Student: The site on this target looks awkward. Greasy and aromatic side chains sit beside lysines and glutamates, and the exposed edge of a strand offers backbone hydrogen bonds. A binder has to bury oil, match charge and line up its own backbone all at once. The target is the NERD domain-containing protein from Clostridium perfringens, perhaps one domain of it, and the binder is a nanobody. I number each chain sequentially, so these are not standard antibody numbers.
Target sequence: RLKRRKEHEELVRDLAYYLENKGYKLYEGQIDCLAIKDDIALIFEVKTLNGEIKDERAQVLKALAQLKYYKKFAMGKFSELEKVYSLALFSSKISDQYIEFLEENSIHTLYKENEKISTSIINKIIKTSMSI
Starting nanobody: DVQLVESGGGLVQAGGSLGLSCAASGTLSGDLGMGWYRQAPGKQREMVATSLGGGFTLYADSAKGRFTISRDNAKNTVYLQMNSLKPEDTAVYYCNYSRKTRSGKAQDYWGQGTQVTVSS

In silico complex, binder last:
Amino acid sequence: RLKRRKEHEELVRDLAYYLENKGYKLYEGQIDCLAIKDDIALIFEVKTLNGEIKDERAQVLKALAQLKYYKKFAMGKFSELEKVYSLALFSSKISDQYIEFLEENSIHTLYKENEKISTSIINKIIKTSMSI
Amino acid sequence: DVQLVESGGGLVQAGGSLGLSCAASGTLSGDLGMGWYRQAPGKQREMVATSLGGGFTLYADSAKGRFTISRDNAKNTVYLQMNSLKPEDTAVYYCNYSRKTRSGKAQDYWGQGTQVTVSS
Repeated sequence: RLKRRKEHEELVRDLAYYLENKGYKLYEGQIDCLAIKDDIALIFEVKTLNGEIKDERAQVLKALAQLKYYKKFAMGKFSELEKVYSLALFSSKISDQYIEFLEENSIHTLYKENEKISTSIINKIIKTSMSI
Repeated sequence: DVQLVESGGGLVQAGGSLGLSCAASGTLSGDLGMGWYRQAPGKQREMVATSLGGGFTLYADSAKGRFTISRDNAKNTVYLQMNSLKPEDTAVYYCNYSRKTRSGKAQDYWGQGTQVTVSS
């Protein structure tokens, strides 16, 4: 439990460093990370995985519920932004079927692999949101 | 319209604590949150903490673990408890109330500001 909490905090911190370097202002609360830049909001939930199939399912379902709930109720005035993206960051890659499931529910998936967060997905989201 | 009155600022030594209070009056429909922003000399105004009701809150990373926002809806009053203050927390603190207009856009209201000075 302490190990899981420390891993979660390290992931949130690593994500925060990346987003700050990209010029985002960062907030937290019940949301693990809310990143704001111009008219873009990125909502993040961070989930640690223990390697078990049952745990992976539980963490995916929690992330889905939390991100939907926070987007609805925990954005305050940022709820008026048109470019709001929900992202789930996992401590390791989840099954492809769960990635597809989250995408079908408008949730992008990030993960830590080889000691790095898969931040290229954030870059894709940013480039797409700048398109006319 | 909405009027906000802040109180509780002042001078405190580093490591100290200070509590801020803000009372709102007027047209308070469409509530999107009530909280605190701050502006240091030469910097842009930034959100510190906002209470959204229902127990939900947002904190800037700079306030993490040191500041606590609470709200009394019956009194339309928000409180910010600031602990472990650092010289970097020196700023004018502004109460903010946001509400949703009939057009669906957020409208911000601001207090007059209260100075917080943290000496090293």

Tutor: Keep one caution in mind: everything here, poses and rankings alike, is computed from a model's view of the interface, and nothing is measured. The starting design is the first reference. Its CDR2 lies along the target strand, its framework adds contacts around the edge, and its CDR3 reaches Lys77 of the target.

Student: Start in CDR2, with phenylalanine 56 to threonine and leucine 58 to valine together.

Tutor: This is a large predicted loss, and the reference stays. In the reference, Phe56 rests against the target's Gln30, Tyr69, Tyr70 and Ala74, while Leu58 touches Leu34. With the swaps, the model finds no placement it trusts, so there are no new contacts to read. Both replacements are smaller, and probably fill the greasy surface less well, but the pair can't be split.

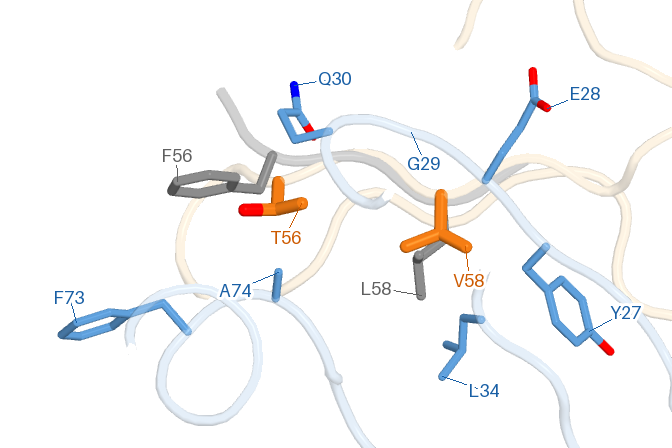
Phenylalanine 56 to threonine and leucine 58 to valine, laid onto the earlier design's pose near Tyr27, Leu34, Phe73 and Ala74; the old side chain is gray, the new one orange and the target blue. In every panel, a dashed line is a polar contact in that particular model; the text counts only contacts that most of the models share.

Student: Next, glycine 55 to isoleucine with leucine 58 to glycine, also in CDR2.

Tutor: That design ranks far lower, so the reference is unchanged. Gly55 gives a backbone hydrogen bond to the target's Gln30, and Leu58 covers Leu34. Neither contact can be confirmed in the variant, whose pose is uncertain. One likely reason is that glycine at 58 has no side chain to cover Leu34; the bulk added at 55 may also matter.

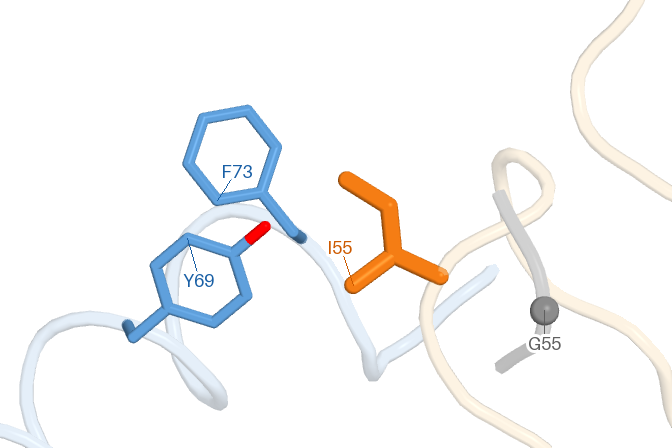
Glycine 55 to isoleucine, laid onto the earlier design's pose, with target residues Tyr69 and Phe73.

Student: What about leucine 32 to aspartate in CDR1, with serine 98 to threonine in CDR3?

Tutor: There is essentially no predicted change, and the reference is kept. Leu32 only grazes the target's Gly76 and Lys77, and Ser98 touches Lys77. Both contacts fade in the variant. Presumably they contribute little in this pose, so losing them costs little.

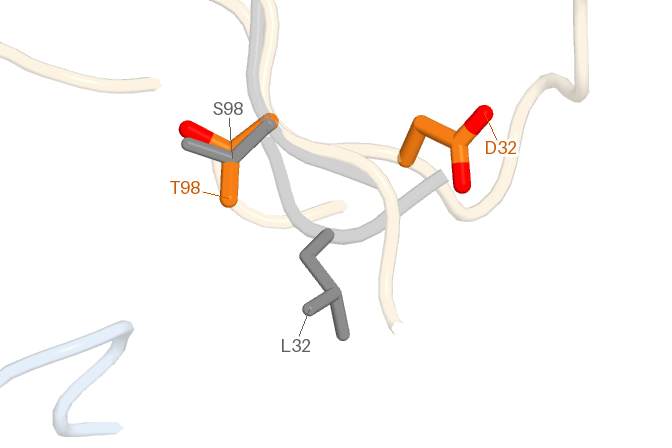
Leucine 32 to aspartate and serine 98 to threonine, with the old binder laid onto the new pose and no target residue close enough to be drawn.

Student: Now tyrosine 59 to leucine, at the end of CDR2, and lysine 100 to arginine in CDR3.

Tutor: This pair is a better predicted binder, and it becomes the reference. Residue 59 pairs backbone to backbone with the target's Glu28, and leucine keeps that bond. Lys100 has no steady partner, whereas Arg100 forms a salt bridge with Glu80 of the target. Tyr37, in the binder's framework, also comes to rest on Lys77. The new charge pairing plausibly helps, but the leucine could contribute too.

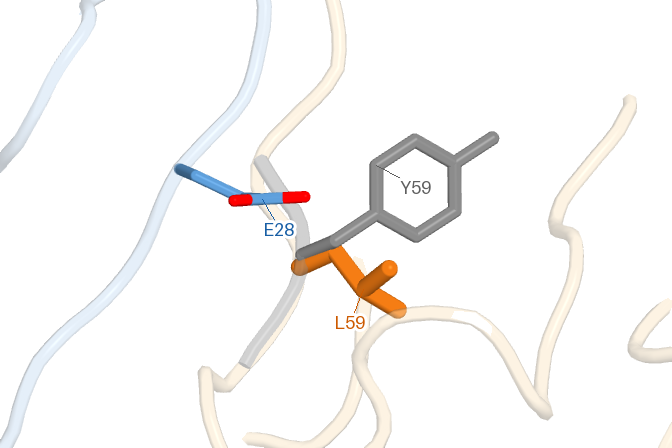
Tyrosine 59 to leucine beside target residue Glu28.

Student: So Leu59 and Arg100 are carried forward. On that background, try phenylalanine 56 to tyrosine with aspartate 108 to glutamine in CDR3.

Tutor: The predicted loss is large, and the reference holds. Phe56 now lies on the target's Gln30 and Tyr69, and Asp108 makes a salt bridge with Lys77. No trustworthy pose remains after the swaps. Glutamine is neutral, so it can't replace that salt bridge, though the added hydroxyl at 56 may be part of the trouble.

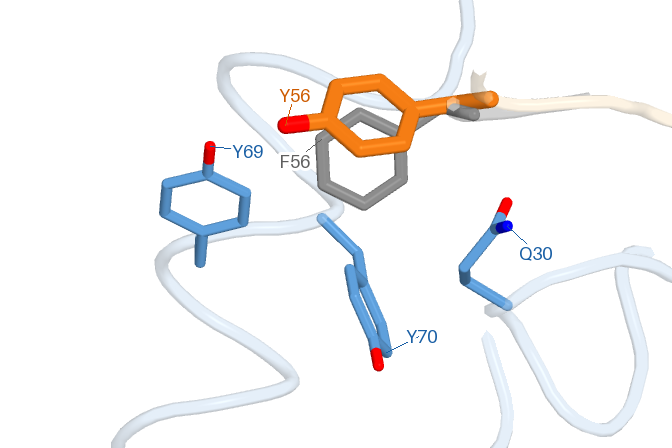
Phenylalanine 56 to tyrosine, laid onto the earlier design's pose, with target residues Gln30, Tyr69 and Tyr70.

Student: And phenylalanine 56 to arginine, with alanine 106 to threonine in CDR3?

Tutor: It ranks far below the reference, which stays put. Phe56 has the same greasy role as before, and Ala106 offers a backbone hydrogen bond to the target's Glu80. The model can't place the variant with confidence. A charged side chain is probably a poor substitute for an aromatic one against Tyr69, but the change at 106 isn't isolated.

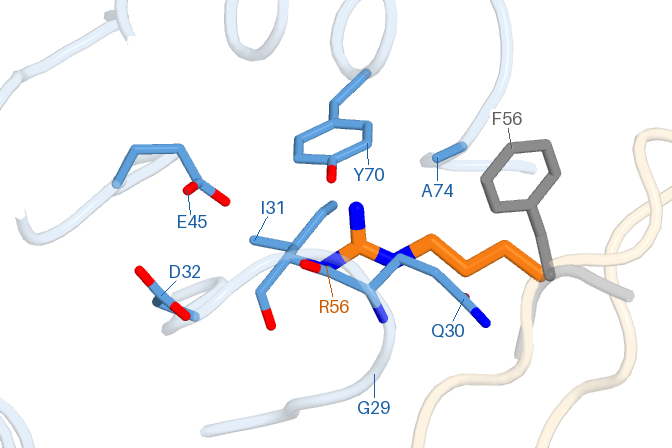
Phenylalanine 56 to arginine, laid onto the earlier design's pose, with target residues including Gln30, Glu45, Tyr70 and Ala74.

Student: Leucine 58 to phenylalanine, combined with arginine 100 to threonine?

Tutor: Expect much weaker binding from this one; the reference remains. Leu58 nestles among the target's Leu34, Met75 and Phe78, and Arg100 holds its salt bridge to Glu80. Neither survives in a pose the model trusts. Threonine carries no charge to pair with Glu80, and that may explain part of the loss. Whether the larger ring at 58 also hurts can't be told.

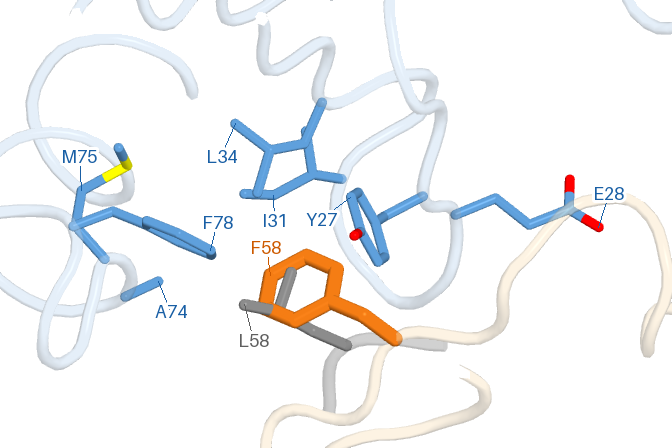
Leucine 58 to phenylalanine near target residues Tyr27, Leu34, Met75 and Phe78.

Student: Then threonine 57 to alanine, in CDR2, with leucine 59 back to tyrosine.

Tutor: It is a poorer predicted binder, though not drastically so, and the reference stands. The backbone bonds from 57 to the target's Gln30 and from 59 to Glu28 both persist. The listed contacts therefore don't explain the drop, and either swap could be responsible.

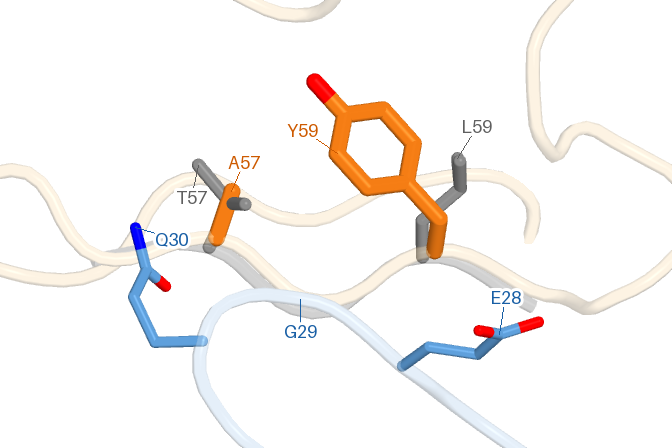
Leucine 59 to tyrosine and threonine 57 to alanine near target residues Glu28, Gly29 and Gln30.

Student: Glycine 55 to threonine, and leucine 59 to phenylalanine?

Tutor: This design falls far behind the reference, which is retained. Gly55 and Leu59 both work through their backbones, bonding to Gln30 and Glu28 of the target. With the swaps, the pose is no longer reliable. Added bulk at either position might disturb that alignment, but the two effects are tangled.

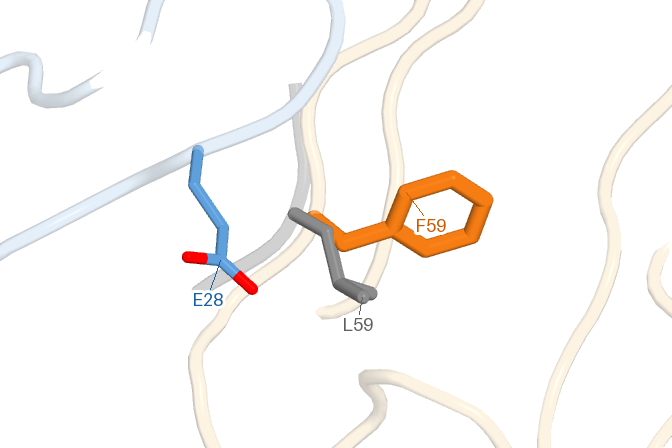
Leucine 59 to phenylalanine beside target residue Glu28.

Student: Threonine 57 to tyrosine, with arginine 100 to isoleucine?

Tutor: Again a large predicted loss, with no change of reference. Thr57 gives the target's Gln30 a backbone hydrogen bond, and Arg100 pairs with Glu80. The variant has no dependable pose. Isoleucine is uncharged and can't keep the salt bridge, which is a likely factor; the tyrosine may be another.

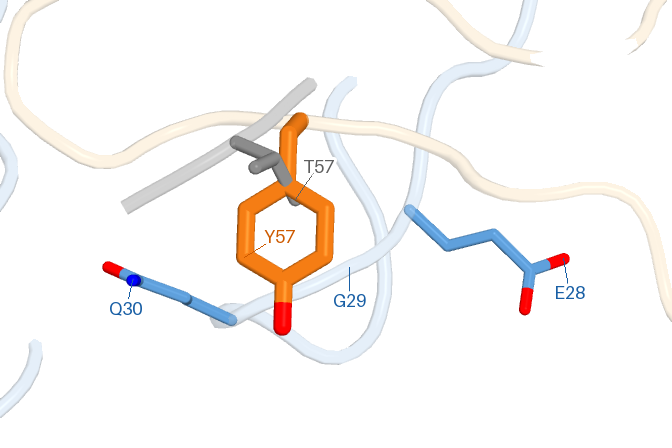
Threonine 57 to tyrosine near target residues Glu28, Gly29 and Gln30.

Student: Leucine 32 to tryptophan in CDR1, with threonine 57 to asparagine?

Tutor: This one is predicted to bind more weakly, so it isn't adopted. Trp32 gains real contact with the target's Lys72, Phe73 and Gly76, where Leu32 only brushes the surface. The backbone bond from 57 stays, and Asn96 and Ser98 of the binder pick up hydrogen bonds to Lys77. Against that, Gly55 loses its bond to Gln30, Ala106 loses its bond to Glu80, and Leu58 leaves Met75. The large tryptophan may shift the binder, trading established contacts for new ones.

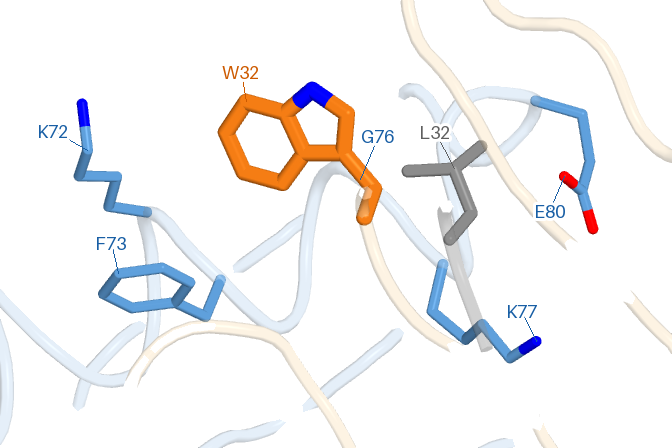
Leucine 32 to tryptophan with target residues Lys72, Phe73, Gly76, Lys77 and Glu80.

Student: Two histidines next: phenylalanine 56 and threonine 57, both to histidine.

Tutor: The ranking barely moves, and the reference is kept. His56 still covers the target's Gln30 and Tyr69, and adds a hydrogen bond to Tyr69. His57 keeps the backbone bond to Gln30 and touches Gly29. Histidine is also a flat aromatic ring, which probably lets it stand in for phenylalanine here.

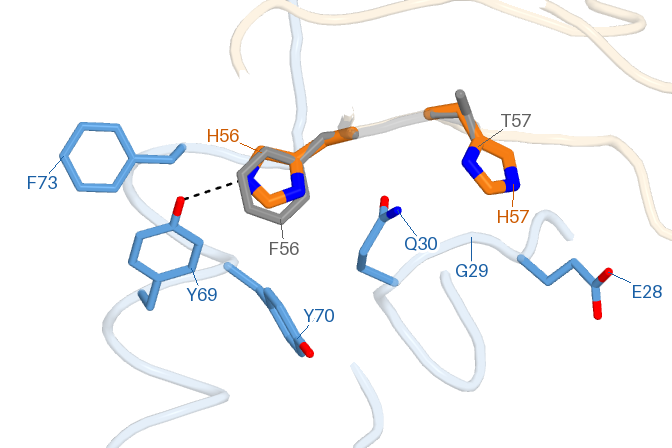
Phenylalanine 56 and threonine 57 to histidine, with target residues including Gln30, Tyr69, Tyr70 and Phe73.

Student: Keep histidine at 57, but take phenylalanine 56 to asparagine.

Tutor: Now the design ranks far lower than the reference, which survives. The comparison is useful because the previous design has the same His57, so the difference between them comes from residue 56. Histidine there holds onto Gln30 and Tyr69 of the target, while asparagine leaves no confident pose. Asparagine is small, polar and has no ring, so it likely covers the tyrosine poorly.

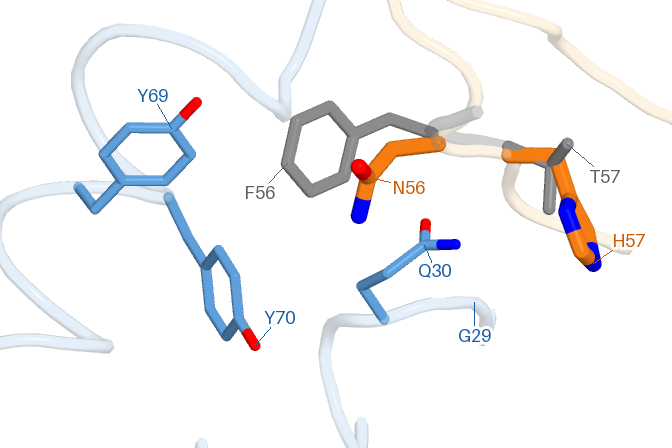
Phenylalanine 56 to asparagine and threonine 57 to histidine, laid onto the earlier design's pose, with target residues Gly29, Gln30, Tyr69 and Tyr70.

Student: Phenylalanine 56 to isoleucine, with aspartate 108 to alanine?

Tutor: Another steep predicted loss, and the reference stays. Isoleucine is greasy, yet the variant's pose can't be trusted. Alanine has no charge to offer the target's Lys77, so losing the Asp108 salt bridge may matter. This pair can't show whether isoleucine alone would be tolerated.

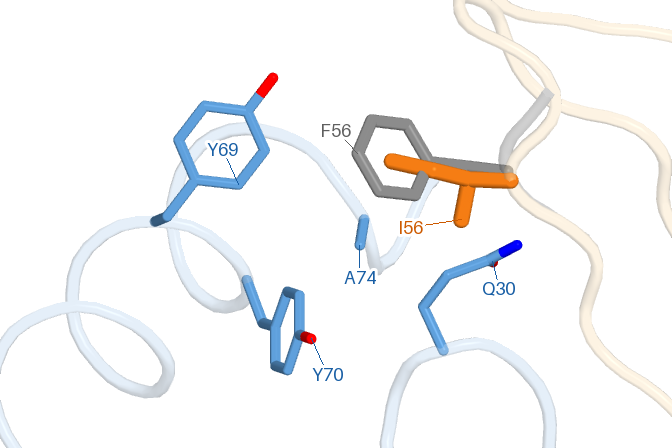
Phenylalanine 56 to isoleucine, laid onto the earlier design's pose, with target residues Gln30, Tyr69, Tyr70 and Ala74.

Student: Leucine 32 to tyrosine, and threonine 57 to lysine?

Tutor: It is a far poorer predicted binder than the reference, which carries on. Leu32 has only light contact with the target's Gly76, Lys77 and Glu80, and 57 contributes its backbone bond to Gln30. Neither can be confirmed afterwards. Those contacts don't explain so large a drop, and the pair hides which swap matters.

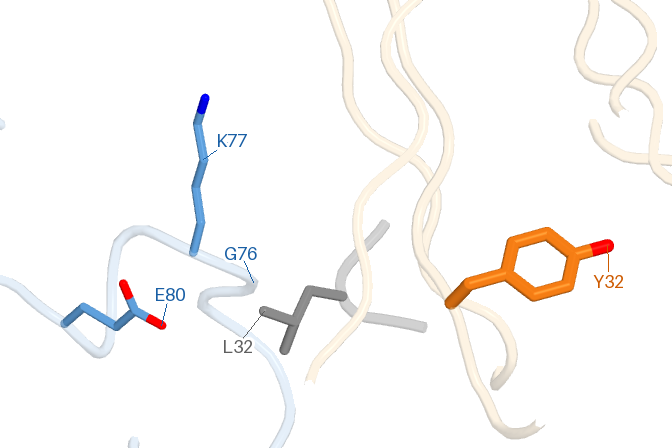
Leucine 32 to tyrosine, laid onto the earlier design's pose, with target residues Gly76, Lys77 and Glu80.

Student: Leucine 52 to glycine and leucine 58 to alanine, both in CDR2?

Tutor: The predicted loss is large, and the reference is untouched. Leu52 rests on the target's Ala74 and Gly76, and Leu58 fills the space by Leu34, Met75 and Phe78. Trimming both removes much greasy surface, which probably explains why no confident pose is left.

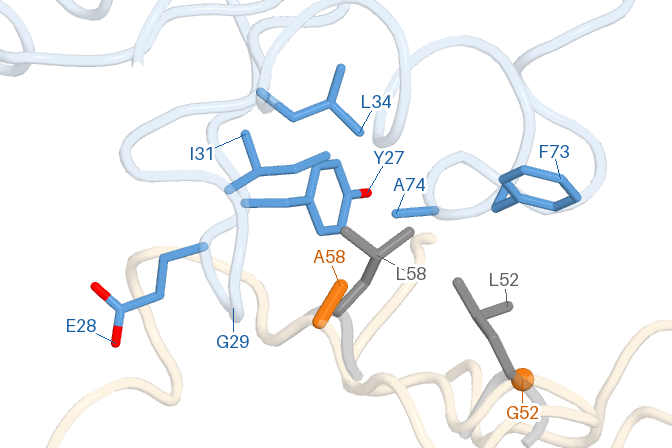
Leucine 58 to alanine and leucine 52 to glycine, laid onto the earlier design's pose, with target residues including Tyr27, Leu34, Phe73 and Ala74.

Student: Threonine 57 to asparagine, with alanine 106 to aspartate?

Tutor: This ranks far below the reference, so nothing is carried forward. Both positions give backbone hydrogen bonds, 57 to the target's Gln30 and 106 to Glu80. Asparagine at 57 keeps its bond in the tryptophan 32 design, so suspicion leans towards 106. There, a negative aspartate near Glu80 would likely be repelled.

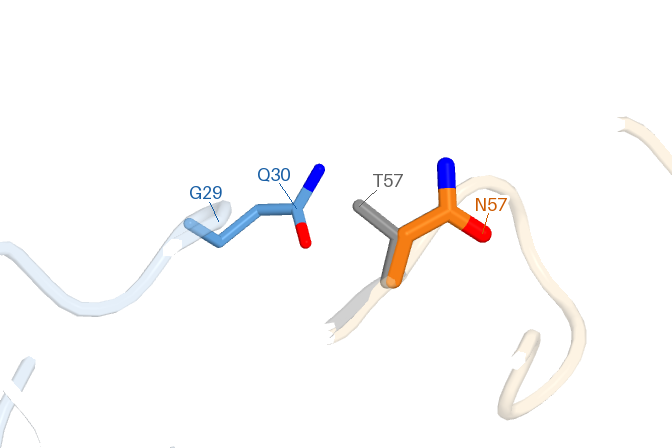
Threonine 57 to asparagine near target residues Gly29 and Gln30.

Student: Phenylalanine 56 to leucine, with leucine 59 to isoleucine?

Tutor: A large predicted gain, and this becomes the reference. Leu56 touches the target's Gln30, Tyr69 and Tyr70, and Ile59 keeps the backbone pairing with Glu28. Thr50 and Leu52 now reach Lys77, and Gly54 adds a backbone bond to Tyr69. Some contacts go: Leu58 to Met75, Ala106 to Glu80, and the Asp108 salt bridge to Lys77. Leucine is greasy and flexible, so it may settle well on the tyrosines, but the credit is shared with Ile59.

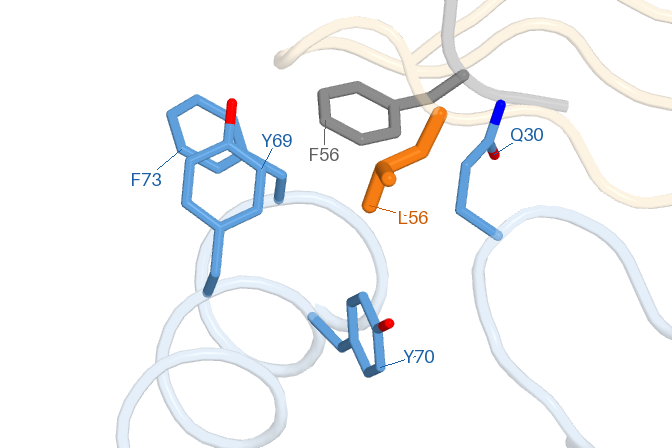
Phenylalanine 56 to leucine with target residues Gln30, Tyr69, Tyr70 and Phe73.

Student: Which design stands at the end, and what does it carry?

Tutor: The last one is the best overall, and ranks far higher than the start. It carries Leu56, Ile59 and Arg100.
Final nanobody: DVQLVESGGGLVQAGGSLGLSCAASGTLSGDLGMGWYRQAPGKQREMVATSLGGGLTLIADSAKGRFTISRDNAKNTVYLQMNSLKPEDTAVYYCNYSRRTRSGKAQDYWGQGTQVTVSS

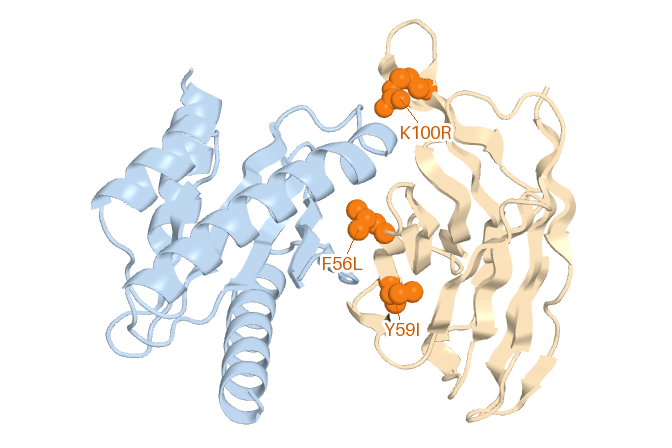
The whole final complex, target pale blue and binder pale orange, with side chains that differ from the start as orange spheres.

Student: So what does this target want from a binder?

Tutor: The predictions favor a greasy CDR2 laid along the strand. At 56, leucine does best, in company with Ile59; phenylalanine and histidine also serve, while asparagine fails in the cleanest comparison. Threonine, tyrosine, arginine and isoleucine all come with losses there, though always beside another swap. Keep leucine at 58, against the target's Tyr27, Leu34 and Phe78: valine, glycine, phenylalanine and alanine all appear in designs that fall far behind. Leucine at 52 looks worth keeping too.

At 59, leucine and isoleucine appear in the gains, and tyrosine and phenylalanine in losses, again never alone. Leave Gly55 small, and be wary of changing 57, where only histidine, paired with His56, comes through without a loss.

Student: And the charges?

Tutor: Keep the framework pairs, Glu46 with the target's Lys25 and Lys64 with Glu28. Lys77 is a hub, met in the final design by Tyr37, Asn96, Ser98 and others. Arg100 enters with a gain, but its salt bridge isn't among the final contacts, so hold that lesson loosely. The same goes for Asp108: both designs that replace it lose badly, yet the best one does without its salt bridge. Avoid extra negative charge near Glu80, and don't expect a bulky residue at 32 to help.